Designing an antibody against a phosphinothricin acetyltransferase

The target is phosphinothricin acetyltransferase from Flavobacteriaceae, numbered sequentially: MIKFELLKTETIPAVVNLMIDFYAIDGYPINKENTTNLFLEFINKPEAGKCFVIKYNNEICGYTILVQFFSFEMSGNVLLLDELYIDNNYQGKGIGKKAMEFIKQFAQENNYKKIVLEVEPHNQRAIQLYEKEQFKKHKRDLMIFP
The starting antibody has a heavy-chain variable domain (HC) and a light-chain variable domain (LC), each numbered sequentially along its own chain: VH: QVQLVQSGAEVKKPGSSVKVSCKASGGSISDSPYSWVRQAPGQGLEWMGWIELLQRAINYAQKFQGRVIITADESSNTAYMELNSLKSEDTAVYYCAKSSFSPTRGLKRRGTLSFGIWGQGTMVTVSS VL: DIVLTQTPLSLPVSLGDQASISCRSSQSLLNSQGNSNLHWYLQKPGQSPKLLIYKVSNRFSGVPDRFSGSGSGTDFTLKISRVEAEDLGVYFCSQVSRELTITFGAGTKLELK

The predicted pose of the binder on its target:
């Protein structure tokens, strides 16, 4: 049984540990204290987005972070799928597909015009997965001022 | 293209300290992790530590814990490595290196602790 | 502390040869997604190291396609299909642990016979 629950202050430590595991997959550093403080800030800014804890049989097994922005070009609010991670011990249980269904339903119920995400160009497996989920490749590059 | 320019060679006595600088141009010091790696003459590469400023994350190799301090100054766009209590075994070329990828948003992190941009190296000689 | 053992330590070749360099980890580097944070560097004489391959098999920008990486778990290989003069130098493998600590192999010197 797979459930999606809005992040609460008492569950932040569990989600921080999951995020550390997620970033470690690619060997990317994060700081536990800094990440905890970011979640505390994020919870107090519901207009920025929401974090949902993913549970399998009442066990916390993952999280997703959905952020939002307003786009005149897209005629309204846009949902950015910022992060989605499922603990490696819970792989192969259909949780990823249920998470995509949840995100699409959440977007529809909350009147988001589009769902957007980022994927690396060389990650063909992820690209194929999202194309099966009806995502289409965006034709414009993202540029960052550092 | 990001370039890393390190401070010049130094000769130090045992027991003293050295602080090597690594100035970035063509990008911000806060864009990605920076690492310090040394190479003793005729030897291989030895990782000392890394810093990621935006994440406020630092990690040191156990061998150097307590002797190495890695910092960065965003206003001068410069990373620093200070090694204390120098011994003759610390004679080496010290490199700064920048992670190949910047942090990005999304389902997968594109960043990793693989280093595509290296400074020219700083020779530090520790002799009595 | 993850130890990376490279073999051979010295690899004499003729130009145009295939070359194969092994890196063996003391622990599995396999993560939950079936990937490993195992990287390869080349240090040419008198130069700083240069990144060749990241995450086992991905060529870094500007690296010729004669370089390829493969492997999984504890055993990794760097191959050069046709050695050229600019390929001479010392090759290092590197790993990033789950605790985000970094170790290097001792290096493999690719040199002319």
């Amino acid at each position: 049984m797979i459930k999606f629950e809005l992040l609460k202050t008492e569950t932040i430590p569990a989600v921080v540990n999951l995020m550390i595991d997620f970033y470690a997959i690619d060997g990317y550093p994060i700081n536990k204290e800094n990440t905890t403080n970011l979640f505390l800030e994020f919870i107090n800014k519901p207009e920025a987005g929401k974090c949902f804890v993913i549970k399998y049989n009442n066990e916390i097994c993952g999280y997703t972070i959905l952020v939002q922005f307003f786009s005149f070009e897209m005629s309204g609010n846009v949902l950015l799928l910022d992060e989605l991670y499922i603990d490696n011990n819970y792989q192969g249980k259909g949780i990823g597909k249920k998470a995509m269904e949840f995100i699409k339903q959440f977007a529809q119920e909350n009147n988001y015009k589009k769902i957007v995400l980022e994927v690396e160009p060389h990650n063909q497996r992820a690209i194929q997965l999202y194309e099966k989920e009806q995502f289409k490749k965006h034709k414009r590059d993202l540029m960052i001022f550092p | 293209q990001v370039q890393l320019v390190q401070s010049g060679a130094e000769v130090k006595k045992p027991g003293s300290s050295v602080k090597v600088s690594c100035k970035a141009s063509g990008g911000s010091i806060s864009d990605s992790p920076y690492s310090w790696v040394r190479q003793a003459p005729g030897q291989g590469l030895e990782w000392m530590g890394w810093i990621e400023l935006l994440q406020r994350a630092i990690n040191y190799a156990q061998k150097f814990q307590g002797r190495v301090i890695i910092t960065a100054d965003e206003s001068s766009n410069t990373a620093y490595m200070e090694l204390n209590s120098l011994k003759s075994e610390d004679t080496a070329v010290y490199y700064c290196a920048k992670s190949s990828f910047s942090p990005t948003r999304g389902l997968k992190r594109r960043g990793t602790l693989s280093f595509g941009i290296w400074g020219q190296g700083t020779m530090v000689t520790v002799s009595s | 502390d993850i130890v990376l053992t490279q073999t051979p330590l010295s690899l004499p070749v003729s130009l145009g040869d295939q070359a194969s360099i092994s890196c063996r980890s003391s622990q599995s580097l396999l993560n939950s997604q079936g990937n490993s944070n195992l990287h390869w560097y080349l240090q040419k004489p008198g130069q700083s190291p240069k990144l060749l391959i990241y995450k086992v098999s991905n060529r870094f920008s500007g690296v010729p396609d004669r370089f390829s990486g493969s492997g999984s778990g504890t055993d990794f290989t760097l191959k050069i299909s046709r050695v050229e003069a600019e390929d001479l130098g010392v090759y290092f493998c590197s790993q990033v642990s789950r605790e985000l600590t970094i170790t290097f192999g001792a290096g493999t010197k690719l040199e002319l016979k």

Structures and binding effects alike are computed, taken from a structure prediction model's scoring of the interface rather than from any measurement, so whether any of these designs really binds is unknown.

The first variant carries HC R56K/LC N31M. It outperforms the starting design in silico, so both replacements enter the baseline, meaning the best design so far. HC residue 56, in CDR-H2, keeps its backbone H-bond to target Asn31 and its packing against target Asn34; lysine preserves arginine's positive charge. In CDR-L1, LC Asn31 used its side chain to H-bond the backbone of target Ile25, whereas LC Met31 packs against that residue instead. A plausible reason for the gain is that a nonpolar side chain suits isoleucine, though the two replacements are not separated.

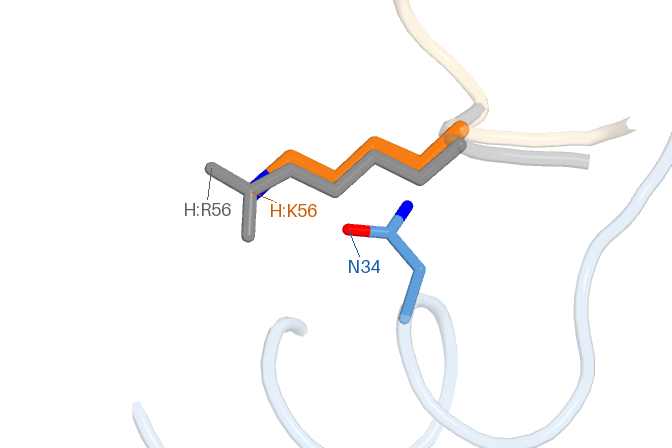
HC R56K near target Asn34, with the old side chain in gray, the new one in orange and the target's residues in blue. Here and below, any dashes link polar atoms that lie close in one sampled model; the text goes by what most predictions agree on, which may be fewer bonds.

The next variant combines HC P33K/HC L54G/LC N35E. It is a far poorer predicted binder, and the baseline stands. In the baseline, HC Pro33 (CDR-H1) packs against target Pro29, HC Leu54 (CDR-H2) makes only slight contact with target Asn34, and the side chain of LC Asn35 (CDR-L1) H-bonds the backbone of target Ile25. The model settles on no reliable arrangement for the variant, so its new contacts cannot be read. Lysine's charge probably suits the nonpolar surface of target Pro29 poorly, but any of the three replacements could be responsible.

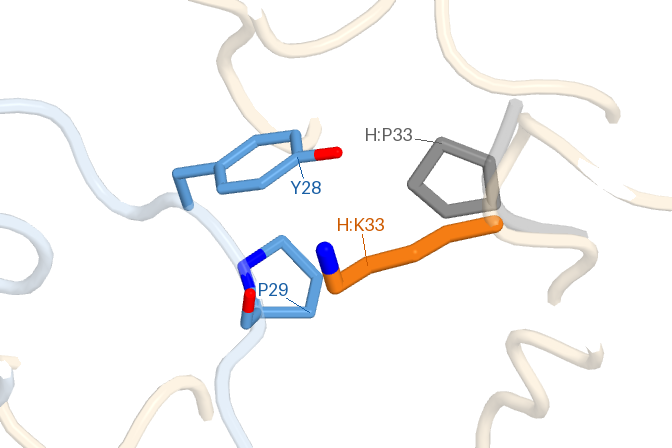
HC P33K, laid onto the earlier design's pose, beside target Tyr28 and Pro29.

Now take HC P33F/HC R109N/HC T112Q. This one underperforms the baseline in silico by a wide margin, and nothing is carried forward. HC Pro33 is lost again, this time to a large aromatic ring. HC Arg109, in CDR-H3, had been busy: it H-bonds target Tyr23, packs against target Tyr23 and Asp26, and forms a salt bridge with target Glu83. Asparagine has no charge with which to keep that salt bridge, which may contribute to the drop. HC Thr112 had packed against target Tyr28. Again the predicted pose is too uncertain to show what replaces these contacts.

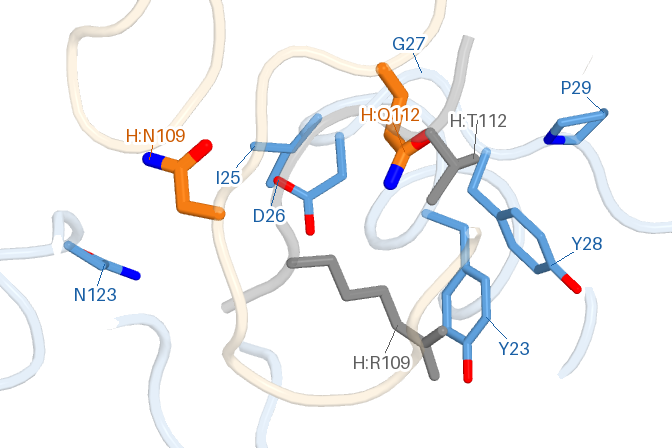
HC R109N and HC T112Q near target Tyr23, Asp26 and Tyr28.

Three neighbors in CDR-H3 change together in HC G106Y/HC L107W/HC K108M. The variant is expected to reduce affinity, and the baseline is kept. HC Gly106 gives up a backbone-to-backbone H-bond with target Asp82, and HC Tyr106 packs against target Asp82 and Glu118. HC Trp107 packs on target Leu84 and Tyr130 just as HC Leu107 did. HC Lys108 sat near target Arg125, a like charge; HC Met108 packs on target Asn123 instead. Elsewhere, HC Arg109 loses its packing on target Asp26. Since several of the new contacts look reasonable, the contacts do not clearly explain the result.

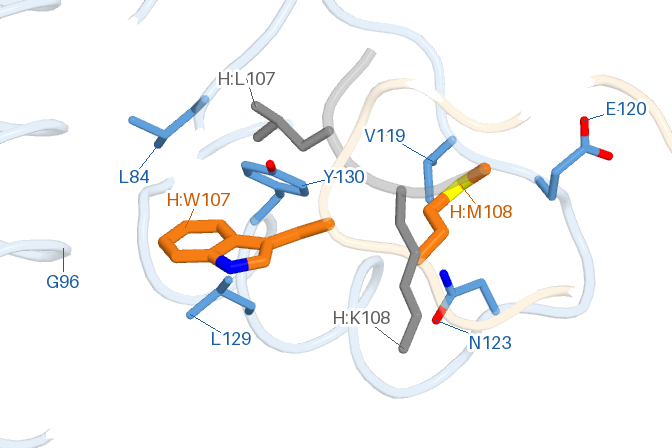
HC L107W and HC K108M among target residues including Leu84, Asn123 and Tyr130.

The following variant has HC S100G/LC Q33Y/LC R98K. It is a better predicted binder than the baseline, and all three replacements are adopted. HC residue 100 (CDR-H3) has no steady target contact before or after, and LC residue 98 (CDR-L3) touches the target only lightly either way. The visible change is in CDR-L1: LC Gln33 packed on target Ile25 and made a backbone H-bond to target Arg125, while LC Tyr33 packs on both. The broad aromatic ring probably helps by covering more of this surface, although the other replacements came along with it.

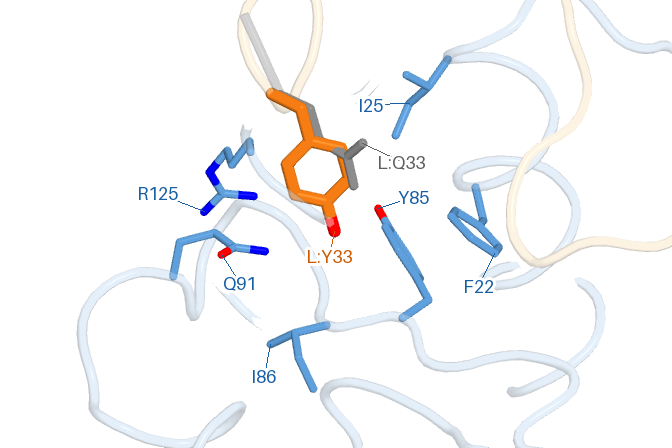
LC Q33Y beside target residues including Ile25 and Arg125.

HC A57L/HC P103G/LC S32P comes next. It underperforms the baseline in silico, which stays as it was. In CDR-H2, HC Leu57 keeps alanine's packing on target Pro29 and Ile30 and adds target Asn31, yet the neighboring HC Lys56 loses its backbone H-bond to that same Asn31. HC Pro103 (CDR-H3) had only a light contact with target Ile144, and glycine has none. In CDR-L1, LC Ser32 H-bonds target Asn88; proline still packs there, but its nonpolar side chain cannot make that bond, which may be part of the loss.

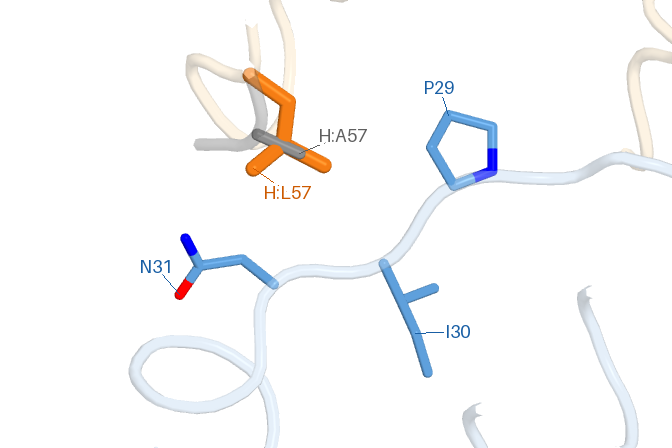
HC A57L against target Pro29, Ile30 and Asn31.

The next set is HC R105N/HC R109G/LC Y33R. It is a poorer predicted binder, and the baseline does not change. HC Arg105, in CDR-H3, forms a salt bridge with target Asp82 and packs on target Leu80 and Glu118; asparagine keeps no steady contact. HC Gly109 drops arginine's packing on target Tyr23 and Tyr28. LC Arg33 still packs on target Ile25 but now places a positive charge near target Arg125, where LC Tyr33 had packed. That repulsion is a likely cost, though its share cannot be isolated.

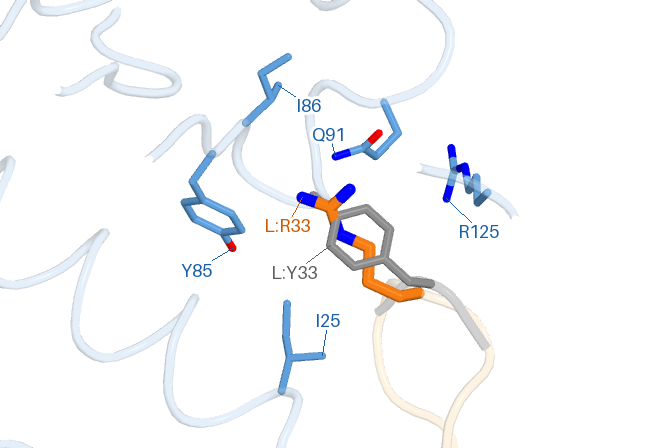
LC Y33R near target Ile25 and Arg125.

HC R105A/LC M31I is a smaller set. It is expected to reduce affinity relative to the baseline, which remains in place. HC Ala105 loses the salt bridge with target Asp82 and only grazes target Glu118, Val119 and Glu120. LC Ile31 still packs on target Ile25 but no longer on target Ala24. New contacts appear as well, including HC Leu113 packing on target Pro29, so the contacts do not show which replacement does the harm.

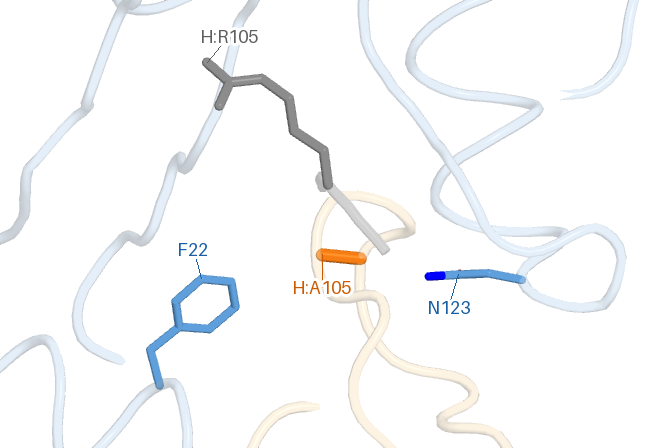
HC R105A near target Phe22 and Asn123, with the old binder laid onto the new pose.

Next is HC P33K/LC Y33T/LC N37L. The variant is a much poorer predicted binder, and the baseline holds. HC Pro33 had packed on target Pro29, LC Tyr33 on target Ile25 and Arg125, and the side chain of LC Asn37 (CDR-L1) had H-bonded the backbone of target Ile25. The variant's pose is too unsure to interpret. Leucine cannot make a side-chain H-bond and threonine lacks the aromatic ring, so either could plausibly add to the loss alongside the charged HC Lys33.

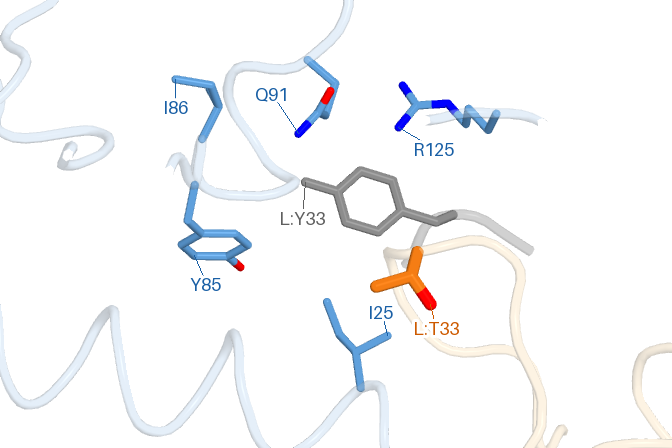
LC Y33T, laid onto the earlier design's pose, near target Ile25 and Arg125.

HC R105K/LC K55Y/LC L100H follows. It falls far below the baseline in silico and is set aside. HC Lys105 retains the positive charge that faced target Asp82. LC Tyr55 (CDR-L2), however, gives up the charge that let LC Lys55 form a salt bridge with target Asp26, and LC His100 (CDR-L3) replaces a leucine packed on target Gly27 and Pro29. The lost salt bridge is a reasonable suspect, but with no dependable pose it stays a suspicion.

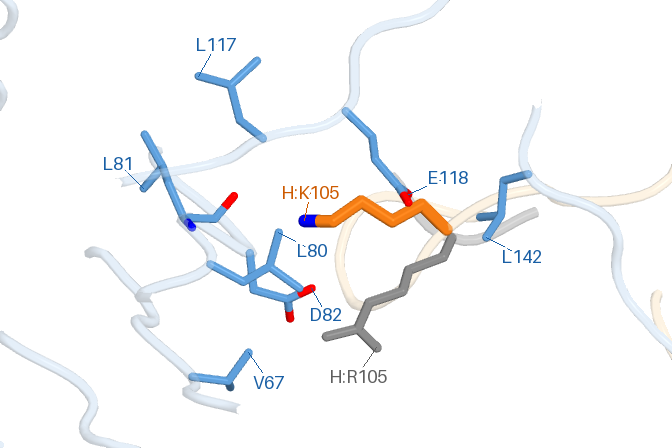
HC R105K, laid onto the earlier design's pose, near target residues including Asp82 and Glu118.

Consider HC E52N/HC R105N/LC M31N. This variant far outperforms the baseline in silico, and all three replacements are carried forward. In CDR-H2, HC Glu52 only packed on target Pro29; the side chain of HC Asn52 H-bonds target Tyr28 and the backbone of target Pro29, and it packs on Tyr28 too. HC Asn105 gives up the salt bridge with target Asp82, and LC Asn31, the starting residue restored, touches target Ile25 only lightly. The new H-bonds from a neutral, polar side chain are the likeliest source of the gain, though this variant alone cannot prove it.

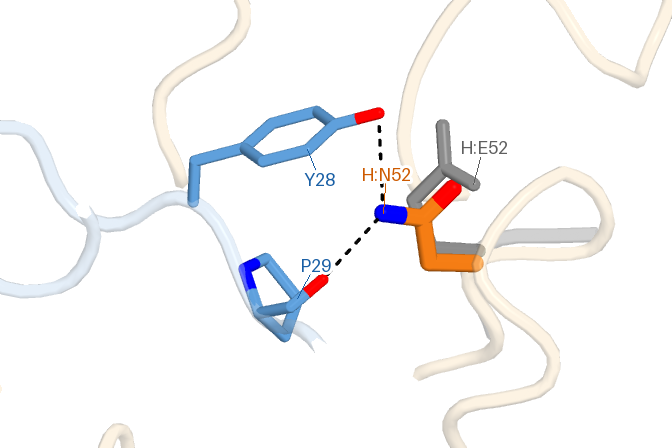
HC E52N beside target Tyr28 and Pro29.

The next variant makes HC K56D/HC T104G/HC L107G. It underperforms the new baseline, which is retained. HC Asp56 keeps the backbone H-bond to target Asn31 but loses the packing on target Asn34. HC Thr104 (CDR-H3) packed on target Ile144 and Pro146, and HC Leu107 on target Glu118 and Leu142; the glycines barely reach the target. Having no side chain to fill these places is a probable reason for the decline.

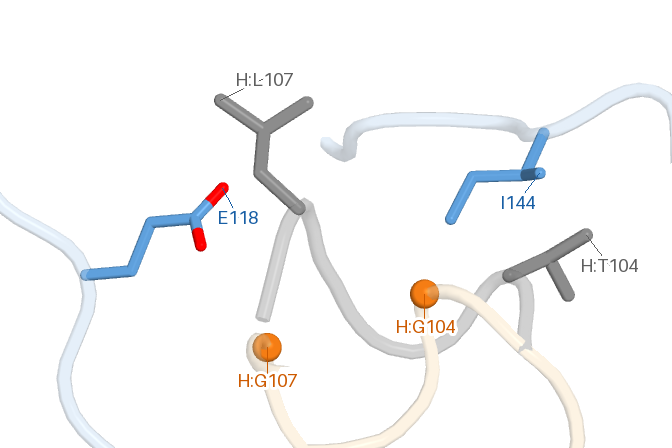
HC L107G and HC T104G near target Glu118 and Ile144, with the old binder laid onto the new pose.

HC L107V/LC S32G/LC L100P touches both chains. It is expected to reduce affinity greatly, so the baseline is unchanged. HC Val107 loses the backbone H-bond to target Glu118 and the packing on target Leu142, LC Gly32 hardly meets target Asn88, and LC Pro100 keeps only target Pro29 of leucine's three packing partners. The whole pose also shifts, and HC Asn52 no longer packs on target Tyr28. Smaller side chains may hold the interface less firmly, but the shift prevents assigning blame.

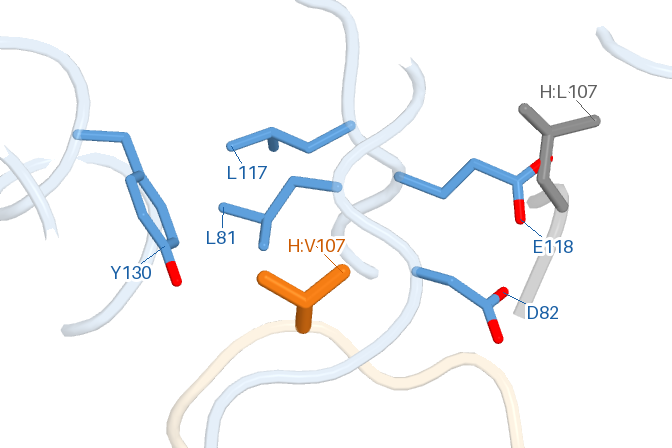
HC L107V near target residues including Glu118 and Tyr130, with the old binder laid onto the new pose.

Another set is HC P33E/HC N52L/HC R110K. It is a far poorer predicted binder than the baseline, which stands. HC Glu33 has no steady contact where proline packed on target Tyr28 and Pro29. HC Leu52 still packs on those two residues but, being nonpolar, cannot replace asparagine's side-chain H-bonds, a likely part of the loss. HC Lys110 (CDR-H3) barely touches target Glu120, with which HC Arg110 formed a salt bridge.

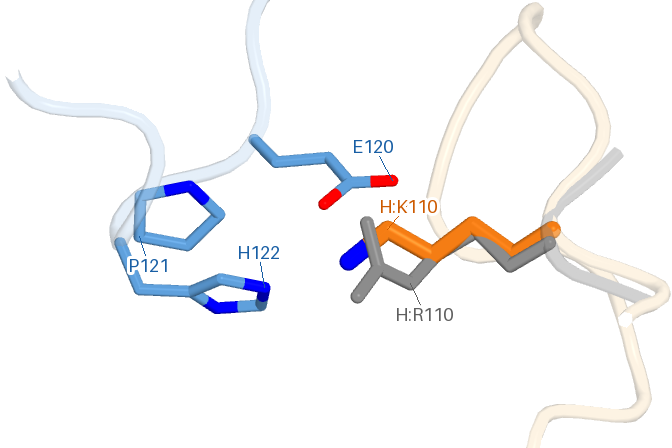
HC R110K near target Glu120, Pro121 and His122.

The last variant is HC N52L/HC L54M/HC T112V. It greatly underperforms the baseline in silico, and none of it is kept. HC Leu52 once more packs on target Tyr28 and Pro29 without the H-bonds. HC Met54 remains a marginal contact, and HC Val112 packs on target Tyr28 rather than Asp26. Losing the polar side chain at HC 52 is again the likeliest cause, since it is the replacement shared with the preceding variant.

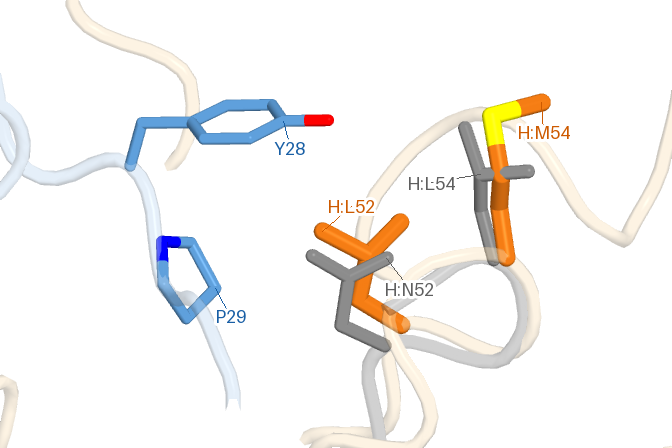
HC N52L and HC L54M beside target Tyr28 and Pro29.

The best design is therefore the one that gained HC E52N/HC R105N/LC M31N, and it is a far better predicted binder than the starting design: VH: QVQLVQSGAEVKKPGSSVKVSCKASGGSISDSPYSWVRQAPGQGLEWMGWINLLQKAINYAQKFQGRVIITADESSNTAYMELNSLKSEDTAVYYCAKSGFSPTNGLKRRGTLSFGIWGQGTMVTVSS VL: DIVLTQTPLSLPVSLGDQASISCRSSQSLLNSYGNSNLHWYLQKPGQSPKLLIYKVSNRFSGVPDRFSGSGSGTDFTLKISRVEAEDLGVYFCSQVSKELTITFGAGTKLELK

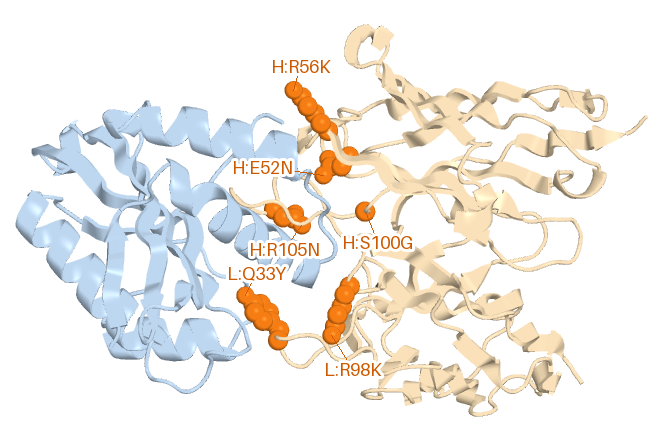
The whole final complex, with the target in pale blue, the binder in pale orange and the side chains that differ from the start as orange spheres.

What does this target want from a binder? At target Tyr28 and Pro29, the predictions favor proline at HC 33, where lysine, phenylalanine and glutamate all appear in much poorer variants, and a neutral, H-bonding asparagine at HC 52, where leucine fares badly twice. HC 56 favors lysine, near target Asn31 and Asn34. In CDR-H3, leucine at HC 107 is best kept, since tryptophan, glycine and valine all came with losses, and basic residues at HC 108 and HC 110 suit the acidic target residues Asp82, Glu83 and Glu120. HC 105 is less clear: asparagine appears in both a losing and a winning variant, so its salt bridge seems dispensable in the right company. On the light chain, the predictions favor tyrosine at LC 33, not another positive charge near target Arg125, along with serine at LC 32, asparagine at LC 37, lysine at LC 55 facing target Asp26, and leucine at LC 100. Most of these replacements were tested in groups, so the advice is firmest at HC 33 and HC 52, where losses recur in different company, and more tentative elsewhere.